User: The target is a DUF7294 domain-containing protein from Eurybiavirus.

Target sequence: MLSLYNVLSILLMFYDEQETLEKVIVDIPSRTFTIVSDKGDTKKISCNPDQFMRVLEVVREMVPVTDVSYV

Starting minibinder: PKLILSDVSEEEIQEAVDKLKKRGMSDEKAEELLEFLEKIKEVEDEEERAKLVAPFLIRLFKDQGLFGKLGARIGEELLDDDFSVESN

Folding the sequences together gives this model.
Amino acid sequence: MLSLYNVLSILLMFYDEQETLEKVIVDIPSRTFTIVSDKGDTKKISCNPDQFMRVLEVVREMVPVTDVSYV
Amino acid sequence: PKLILSDVSEEEIQEAVDKLKKRGMSDEKAEELLEFLEKIKEVEDEEERAKLVAPFLIRLFKDQGLFGKLGARIGEELLDDDFSVESN
């Protein structure tokens, strides 16, 4: 469901003009993505199996393979 | 639809906008965000809201680095589901 809260949450979590991506760490057993910025900020996203597959496709589409690691 | 829209006060919205400006959001983009939030607040159809939100987020993040763009795209994939994000 799309709400004001969801829009604001995405912006507050990720909108920062001063940050770029350092790497993405994929933890398949736990279905967790850790997104690491060049400033040392991390966002850890926990997914159910269906969400995990959808997010993994986004990561593979947008992130250079050399910046993705698997644990 | 959930009552999530009624759970966000004008004070919370203004605090969020103030934080976004400190992170580099221009006054023009902040005003666009406020106008967009008012627009989707009145849209009751969930499918219509989704058609409005995705392009808007893409436009707001256009000048961002890959950290923000990736986050926005992940958020779009998970908008209709519960998900958890932890920050350092």

Advisor: All the structures here, and every verdict on whether binding rises, falls or holds, are computed rather than measured.

User: Is F67L + D80M a gain-of-affinity change?

Advisor: Yes, predicted affinity improves, so this mutant becomes the parent. In the binder's fourth helix, Leu67 keeps phenylalanine's contacts with target Phe14, Glu19, Thr20, Leu21 and Lys43 but no longer reaches Ile35 through Ser37. Binder Met80 loses aspartate's backbone hydrogen bond to target Met1. These losses don't explain the gain, and neither mutation can be credited alone.

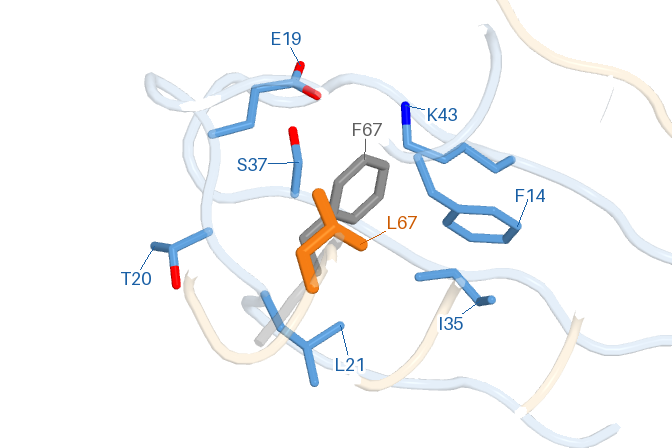
F67L near target Phe14, Leu21 and Lys43, with the old side chain gray, the new one orange and target residues blue. Only one of the repeated predictions is pictured each time, with dashes for its possible hydrogen bonds; a bond that most other predictions lack is treated as absent in the text.

User: Does R23F + L79K outperform the parent?

Advisor: No, it is predicted to underperform badly. In the binder's first helix, Phe23 still touches target Leu12 but loses arginine's hydrogen bond to that backbone and its contact with Asp16. In the fourth helix, Leu79 lies against target Leu2 and Asn6, whereas lysine only grazes the target. A charge may suit that partly greasy spot poorly.

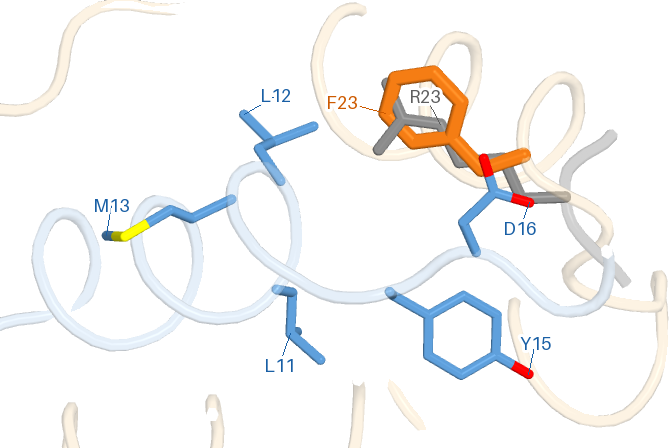
R23F beside target Leu12, Tyr15 and Asp16.

User: Would R49M + L60Y bind better or worse than the parent?

Advisor: Worse, by prediction. Both sit in the binder's third helix. Met49 preserves the packing against target Leu2 but cannot donate arginine's hydrogen bond to its backbone, a plausible cost. Binder Tyr60, like the leucine it replaces, only brushes target Tyr15, so its ring adds little.

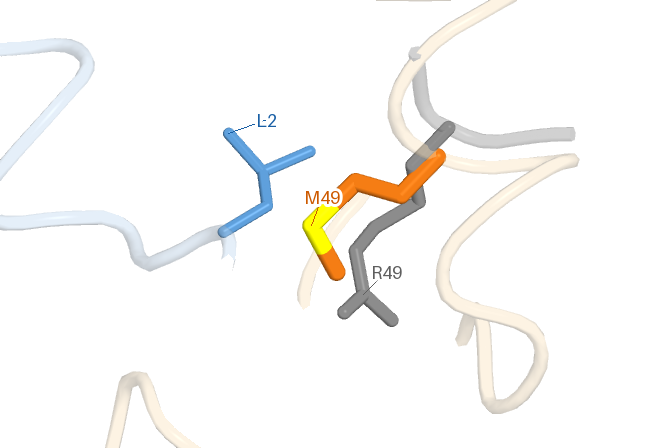
R49M beside target Leu2.

User: Does L67R + N88D favor binding or disfavor it?

Advisor: The prediction disfavors it. Binder Arg67 forms salt bridges with target Glu19 and Asp41, but loses Phe14 and comes close to the positive Lys43, which may cancel the benefit. At the binder's tip, Asp88 gives up asparagine's hydrogen bond to target Thr42.

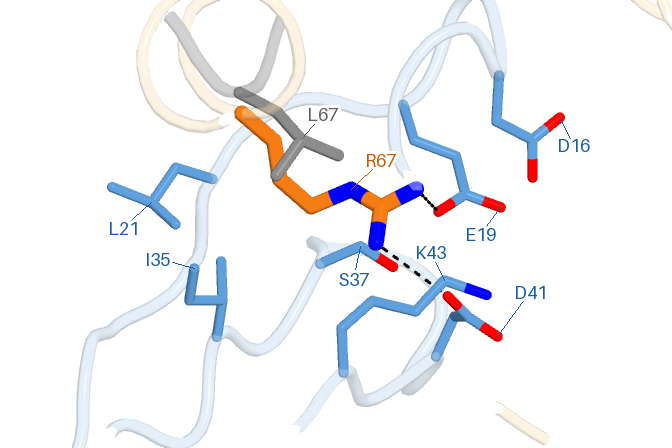
L67R among target Glu19, Asp41 and Lys43.

User: What's L66Y + L79T + S84D likely to do to binding?

Advisor: Likely diminish it greatly. In the binder's fourth helix, Tyr66 keeps target Leu21 and Met62, adding Val63 and a hydrogen bond to the Met62 backbone. Binder Asp84 retains the strand's backbone pairing with target Ser46. The clearest loss is at binder Thr79, which is shorter and more polar than leucine and makes no lasting contact.

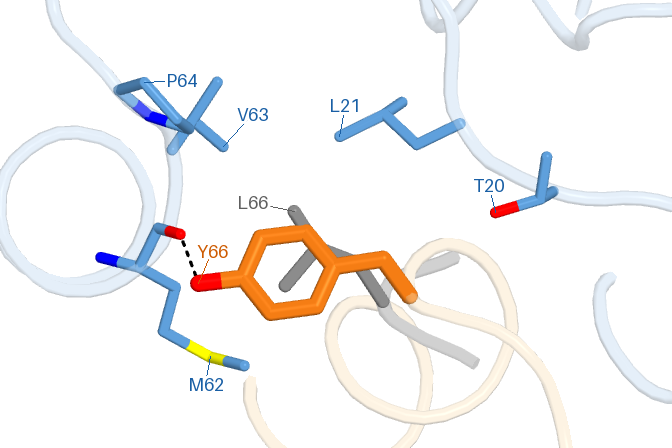
L66Y near target Leu21, Met62 and Val63.

User: Should M80S + V85L go into the affinity-maturation round?

Advisor: Yes, it is predicted to boost binding and becomes the parent. On the binder's strand, Val85 touches only target Met13, while the longer leucine also reaches Ser9, Ile10 and Ile45. Filling this mostly hydrophobic patch may help, though binder Ser80, which skims target Arg54, could contribute too.

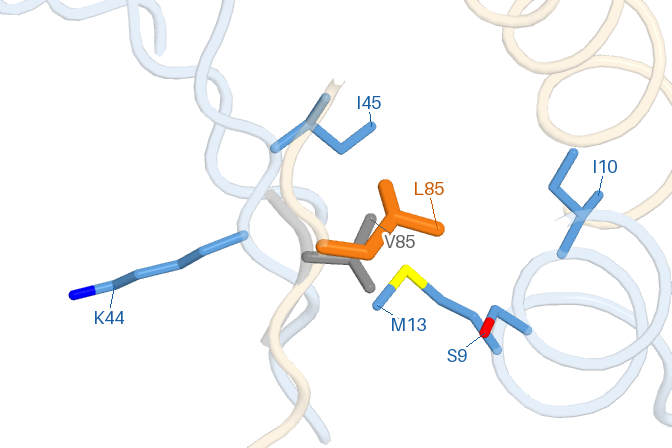
V85L among target Ser9, Ile10, Met13 and Ile45.

User: Is L5W + R73I a gain-of-affinity change?

Advisor: No, predicted affinity drops sharply. In the binder's opening loop, Trp5 trades target Met1 for Leu4, while binder Ile40 and Lys41 lose their hold on Leu4, perhaps displaced by the bulky ring. In the fourth helix, Ile73 keeps target Val58 and Met62 but forfeits arginine's salt bridge with Glu61.

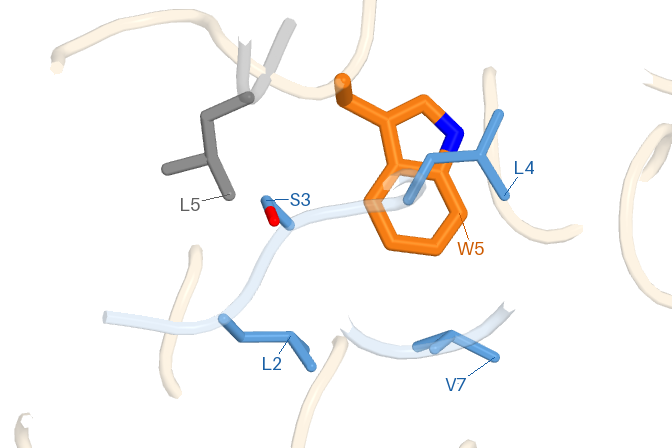
L5W near target Ser3 and Leu4, with the old binder laid onto the new pose.

User: Does L57K + F83L outperform the parent?

Advisor: No, it falls far short in the prediction. Leu57, in the binder's third helix, rests on target Ile10 and Leu11, a nonpolar surface offering lysine no charged partner, and Lys57 hardly reaches it. In the loop before the binder's strand, Leu83 loses phenylalanine's contact with target Asn6.

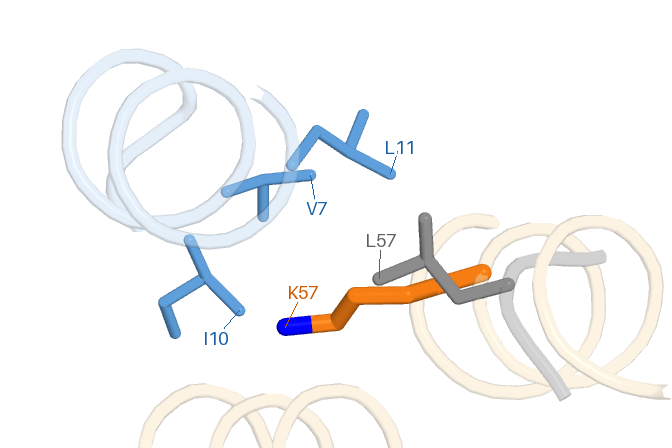
L57K near target Val7, Ile10 and Leu11.

User: Would L20M + L79P bind better or worse?

Advisor: Much worse, as modelled. In the binder's first helix, Met20 holds target Leu11 and Tyr15 but loses Leu12. Binder Pro79 touches target Gln51 instead of Leu2 and, lacking a backbone NH, may distort the fourth helix. Leu79 looks worth keeping, although it is never replaced alone.

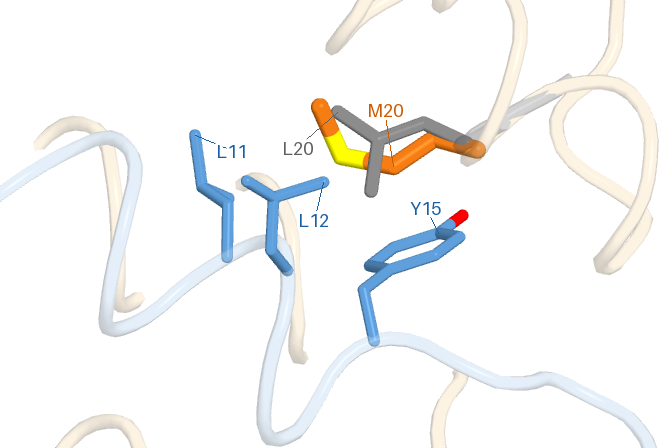
L20M beside target Leu11, Leu12 and Tyr15.

User: Does R23T + L33A + E46S favor binding or disfavor it?

Advisor: It strongly disfavors predicted binding, and no reliable pose emerges. In the parent, binder Arg23 hydrogen-bonds to the backbone of target Leu12 and lies against Tyr15 and Asp16. Binder Leu33, in the second helix, covers target Leu11, and Glu46, in the third, touches Met1. Shortening all three may remove too much support.

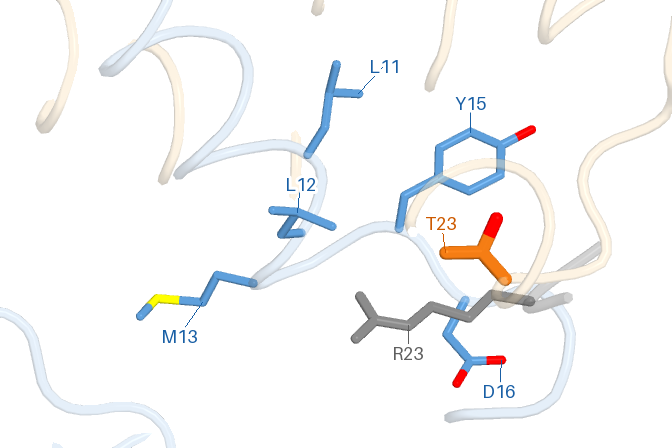
R23T near target Leu12, Tyr15 and Asp16, with the mutant laid onto the parent's pose.

User: What's A16L + R23T + G24I likely to do?

Advisor: Likely weaken binding severely, again with no trustworthy pose. Ala16, in the binder's first helix, fits against target Leu8 and Leu12, where leucine might crowd. Binder Gly24 lies in a loop that may need its flexibility. R23T is shared with the previous mutant, making it suspect without proving it responsible.

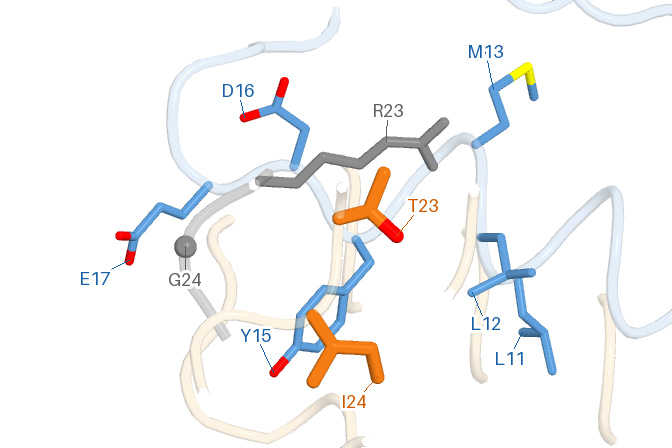
R23T and G24I near target Tyr15, Asp16 and Glu17.

User: Should R49E + D82L go into the maturation round?

Advisor: No, it is predicted to undermine binding badly. Binder Glu49 loses both the hydrogen bond and the close packing with target Leu2. In the loop after the binder's fourth helix, Leu82 picks up target Leu2 but loses hydrogen bonds to Met1 and Gln51. The target's N-terminal backbone seems to reward polar partners.

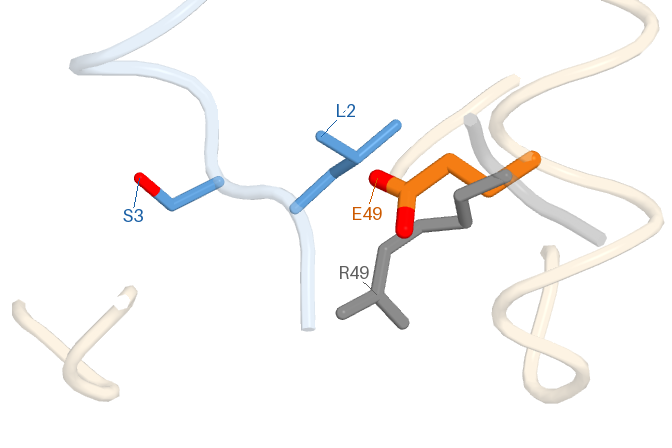
R49E near target Leu2 and Ser3.

User: Is G68Q + L85I a gain-of-affinity change?

Advisor: No, predicted affinity is about unchanged, so the parent stays. In the binder's fourth helix, Gln68 adds hydrogen bonds to the backbone of target Asp16 and Glu19, where glycine only brushes Phe14. Binder Ile85 loses all of leucine's steady contacts. The effects may offset each other, so leucine here is not indispensable.

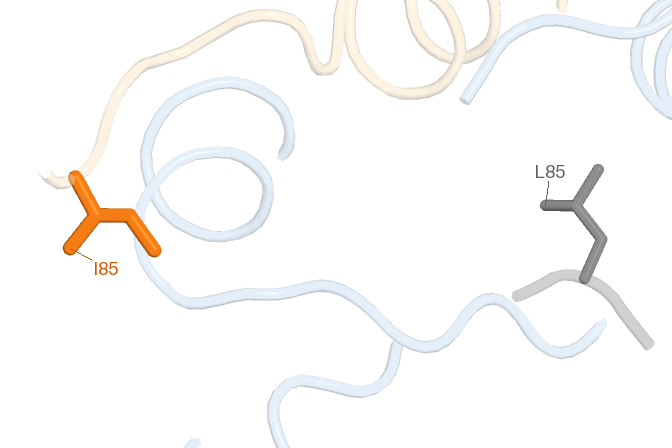
L85I with the old binder laid onto the new pose and no target residue close enough to draw.

User: Does I13V + E42Q + L57F outperform the parent?

Advisor: Yes, it outperforms in the prediction and becomes the parent. Binder Phe57 keeps a hydrophobic side chain on target Ile10, though it loses Leu11, and nearby binder Leu60 gains target Tyr15. Val13, in the binder's first helix, scarcely meets the target, and position 42, in the second, makes no steady contact before or after. The contacts don't reveal which mutation helps.

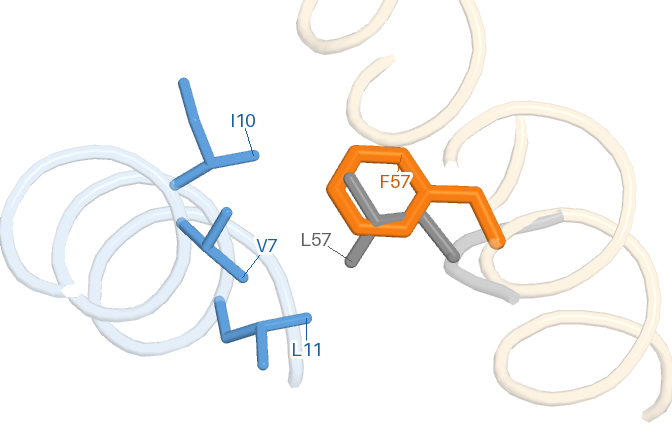
L57F near target Val7, Ile10 and Leu11.

User: Would L66M + L85R bind better or worse?

Advisor: Far worse, by prediction. Binder Met66 keeps target Leu21 and Met62, while binder Arg85 loses Ser9, Met13 and Ile45. The Ile85 mutant also loses these contacts without an overall penalty, so the trouble may be arginine's charge by a hydrophobic patch, or the lack of a compensating Gln68.

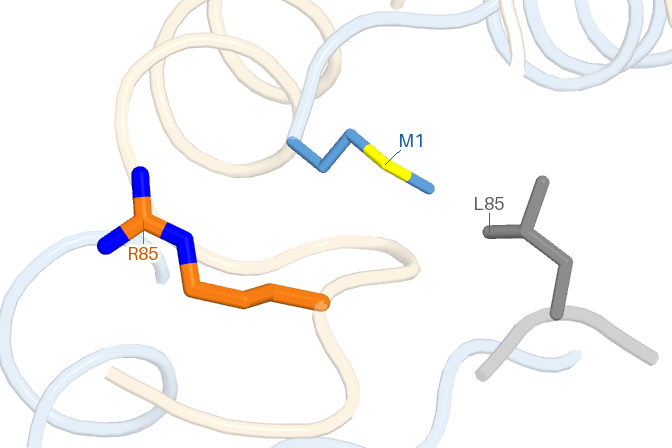
L85R and target Met1, with the old binder laid onto the new pose.

User: Does R23K + Q64S favor binding or disfavor it?

Advisor: The prediction favors it, and it becomes the parent. Binder Lys23 keeps target Tyr15, Asp16 and the backbone pairing with Glu17, but drops the hydrogen bond to Leu12, so that bond appears dispensable. In a binder loop, Ser64 gives up glutamine's packing on target Tyr15 and hydrogen bond to Asp16. The gain may arise indirectly: binder Lys29 now forms a salt bridge with target Glu17, and binder Phe57 reaches target Leu11.

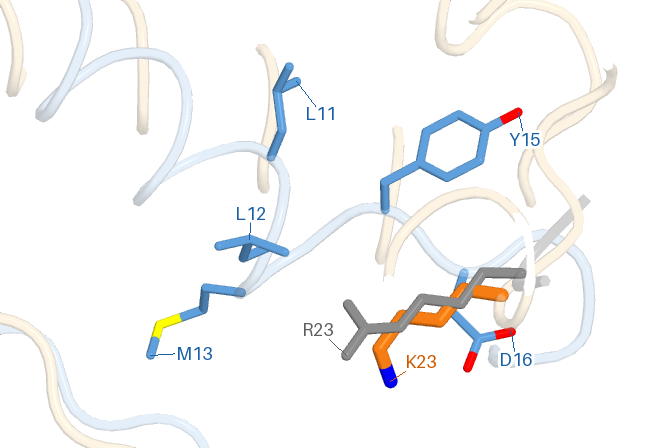
R23K beside target Leu12, Tyr15 and Asp16.

User: What's V43L + E77Q likely to do?

Advisor: Likely diminish binding, so the parent stays. Binder position 43, in a loop, has no steady target contact either way. In the fourth helix, Gln77 still lies against target Arg54 and adds Val58, but being neutral it loses glutamate's salt bridge with Arg54, the likeliest cause.

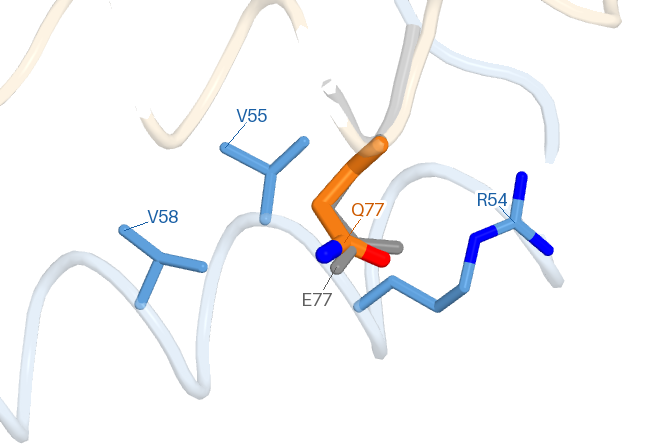
E77Q near target Arg54, Val55 and Val58.

User: Which design is best overall, and what does this target want?

Advisor: The last parent, carrying I13V + R23K + E42Q + L57F + Q64S + F67L + D80S + V85L, is predicted to bind far better than the start, with a confidently modelled interface.

Final sequence: PKLILSDVSEEEVQEAVDKLKKKGMSDEKAEELLEFLEKIKQVEDEEERAKLVAPFFIRLFKDSGLLGKLGARIGEELLSDDFSLESN

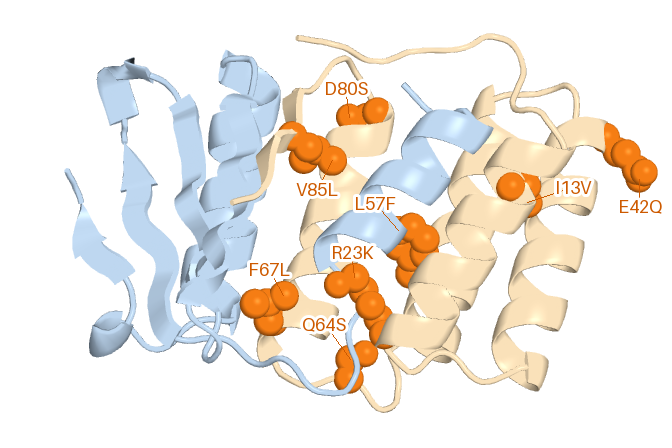
The final complex, with the target pale blue, the binder pale orange and side chains that differ from the start as orange spheres.

The predictions favor broad hydrophobic coverage of the target helix running from Leu4 to Phe14, and of adjoining Tyr15. The binder supplies it with a small Ala16 and larger side chains at 20, 33, 37, 40, 57, 60, 61 and 79. Binder Leu67, Leu70, Ile74 and Leu78 cover a second surface including target Leu21, Ile45, Val55 and Met62. The binder's strand pairs its backbone with target Thr42, Lys44 and Ser46, with Leu85 resting on target Met13 and Ile45.

Around these patches, the predictions favor a long positive side chain at binder 23 near target Asp16, arginine at 49 by target Leu2, arginine at 73 on target Val58 and Met62, and glutamate at 77 opposite target Arg54.

They argue against positive charge at binder 57, 67 or 85, replacing Leu79, threonine at 23, tryptophan at 5 and neutralizing Glu77. Because every mutant combines mutations, each of these preferences remains an inference.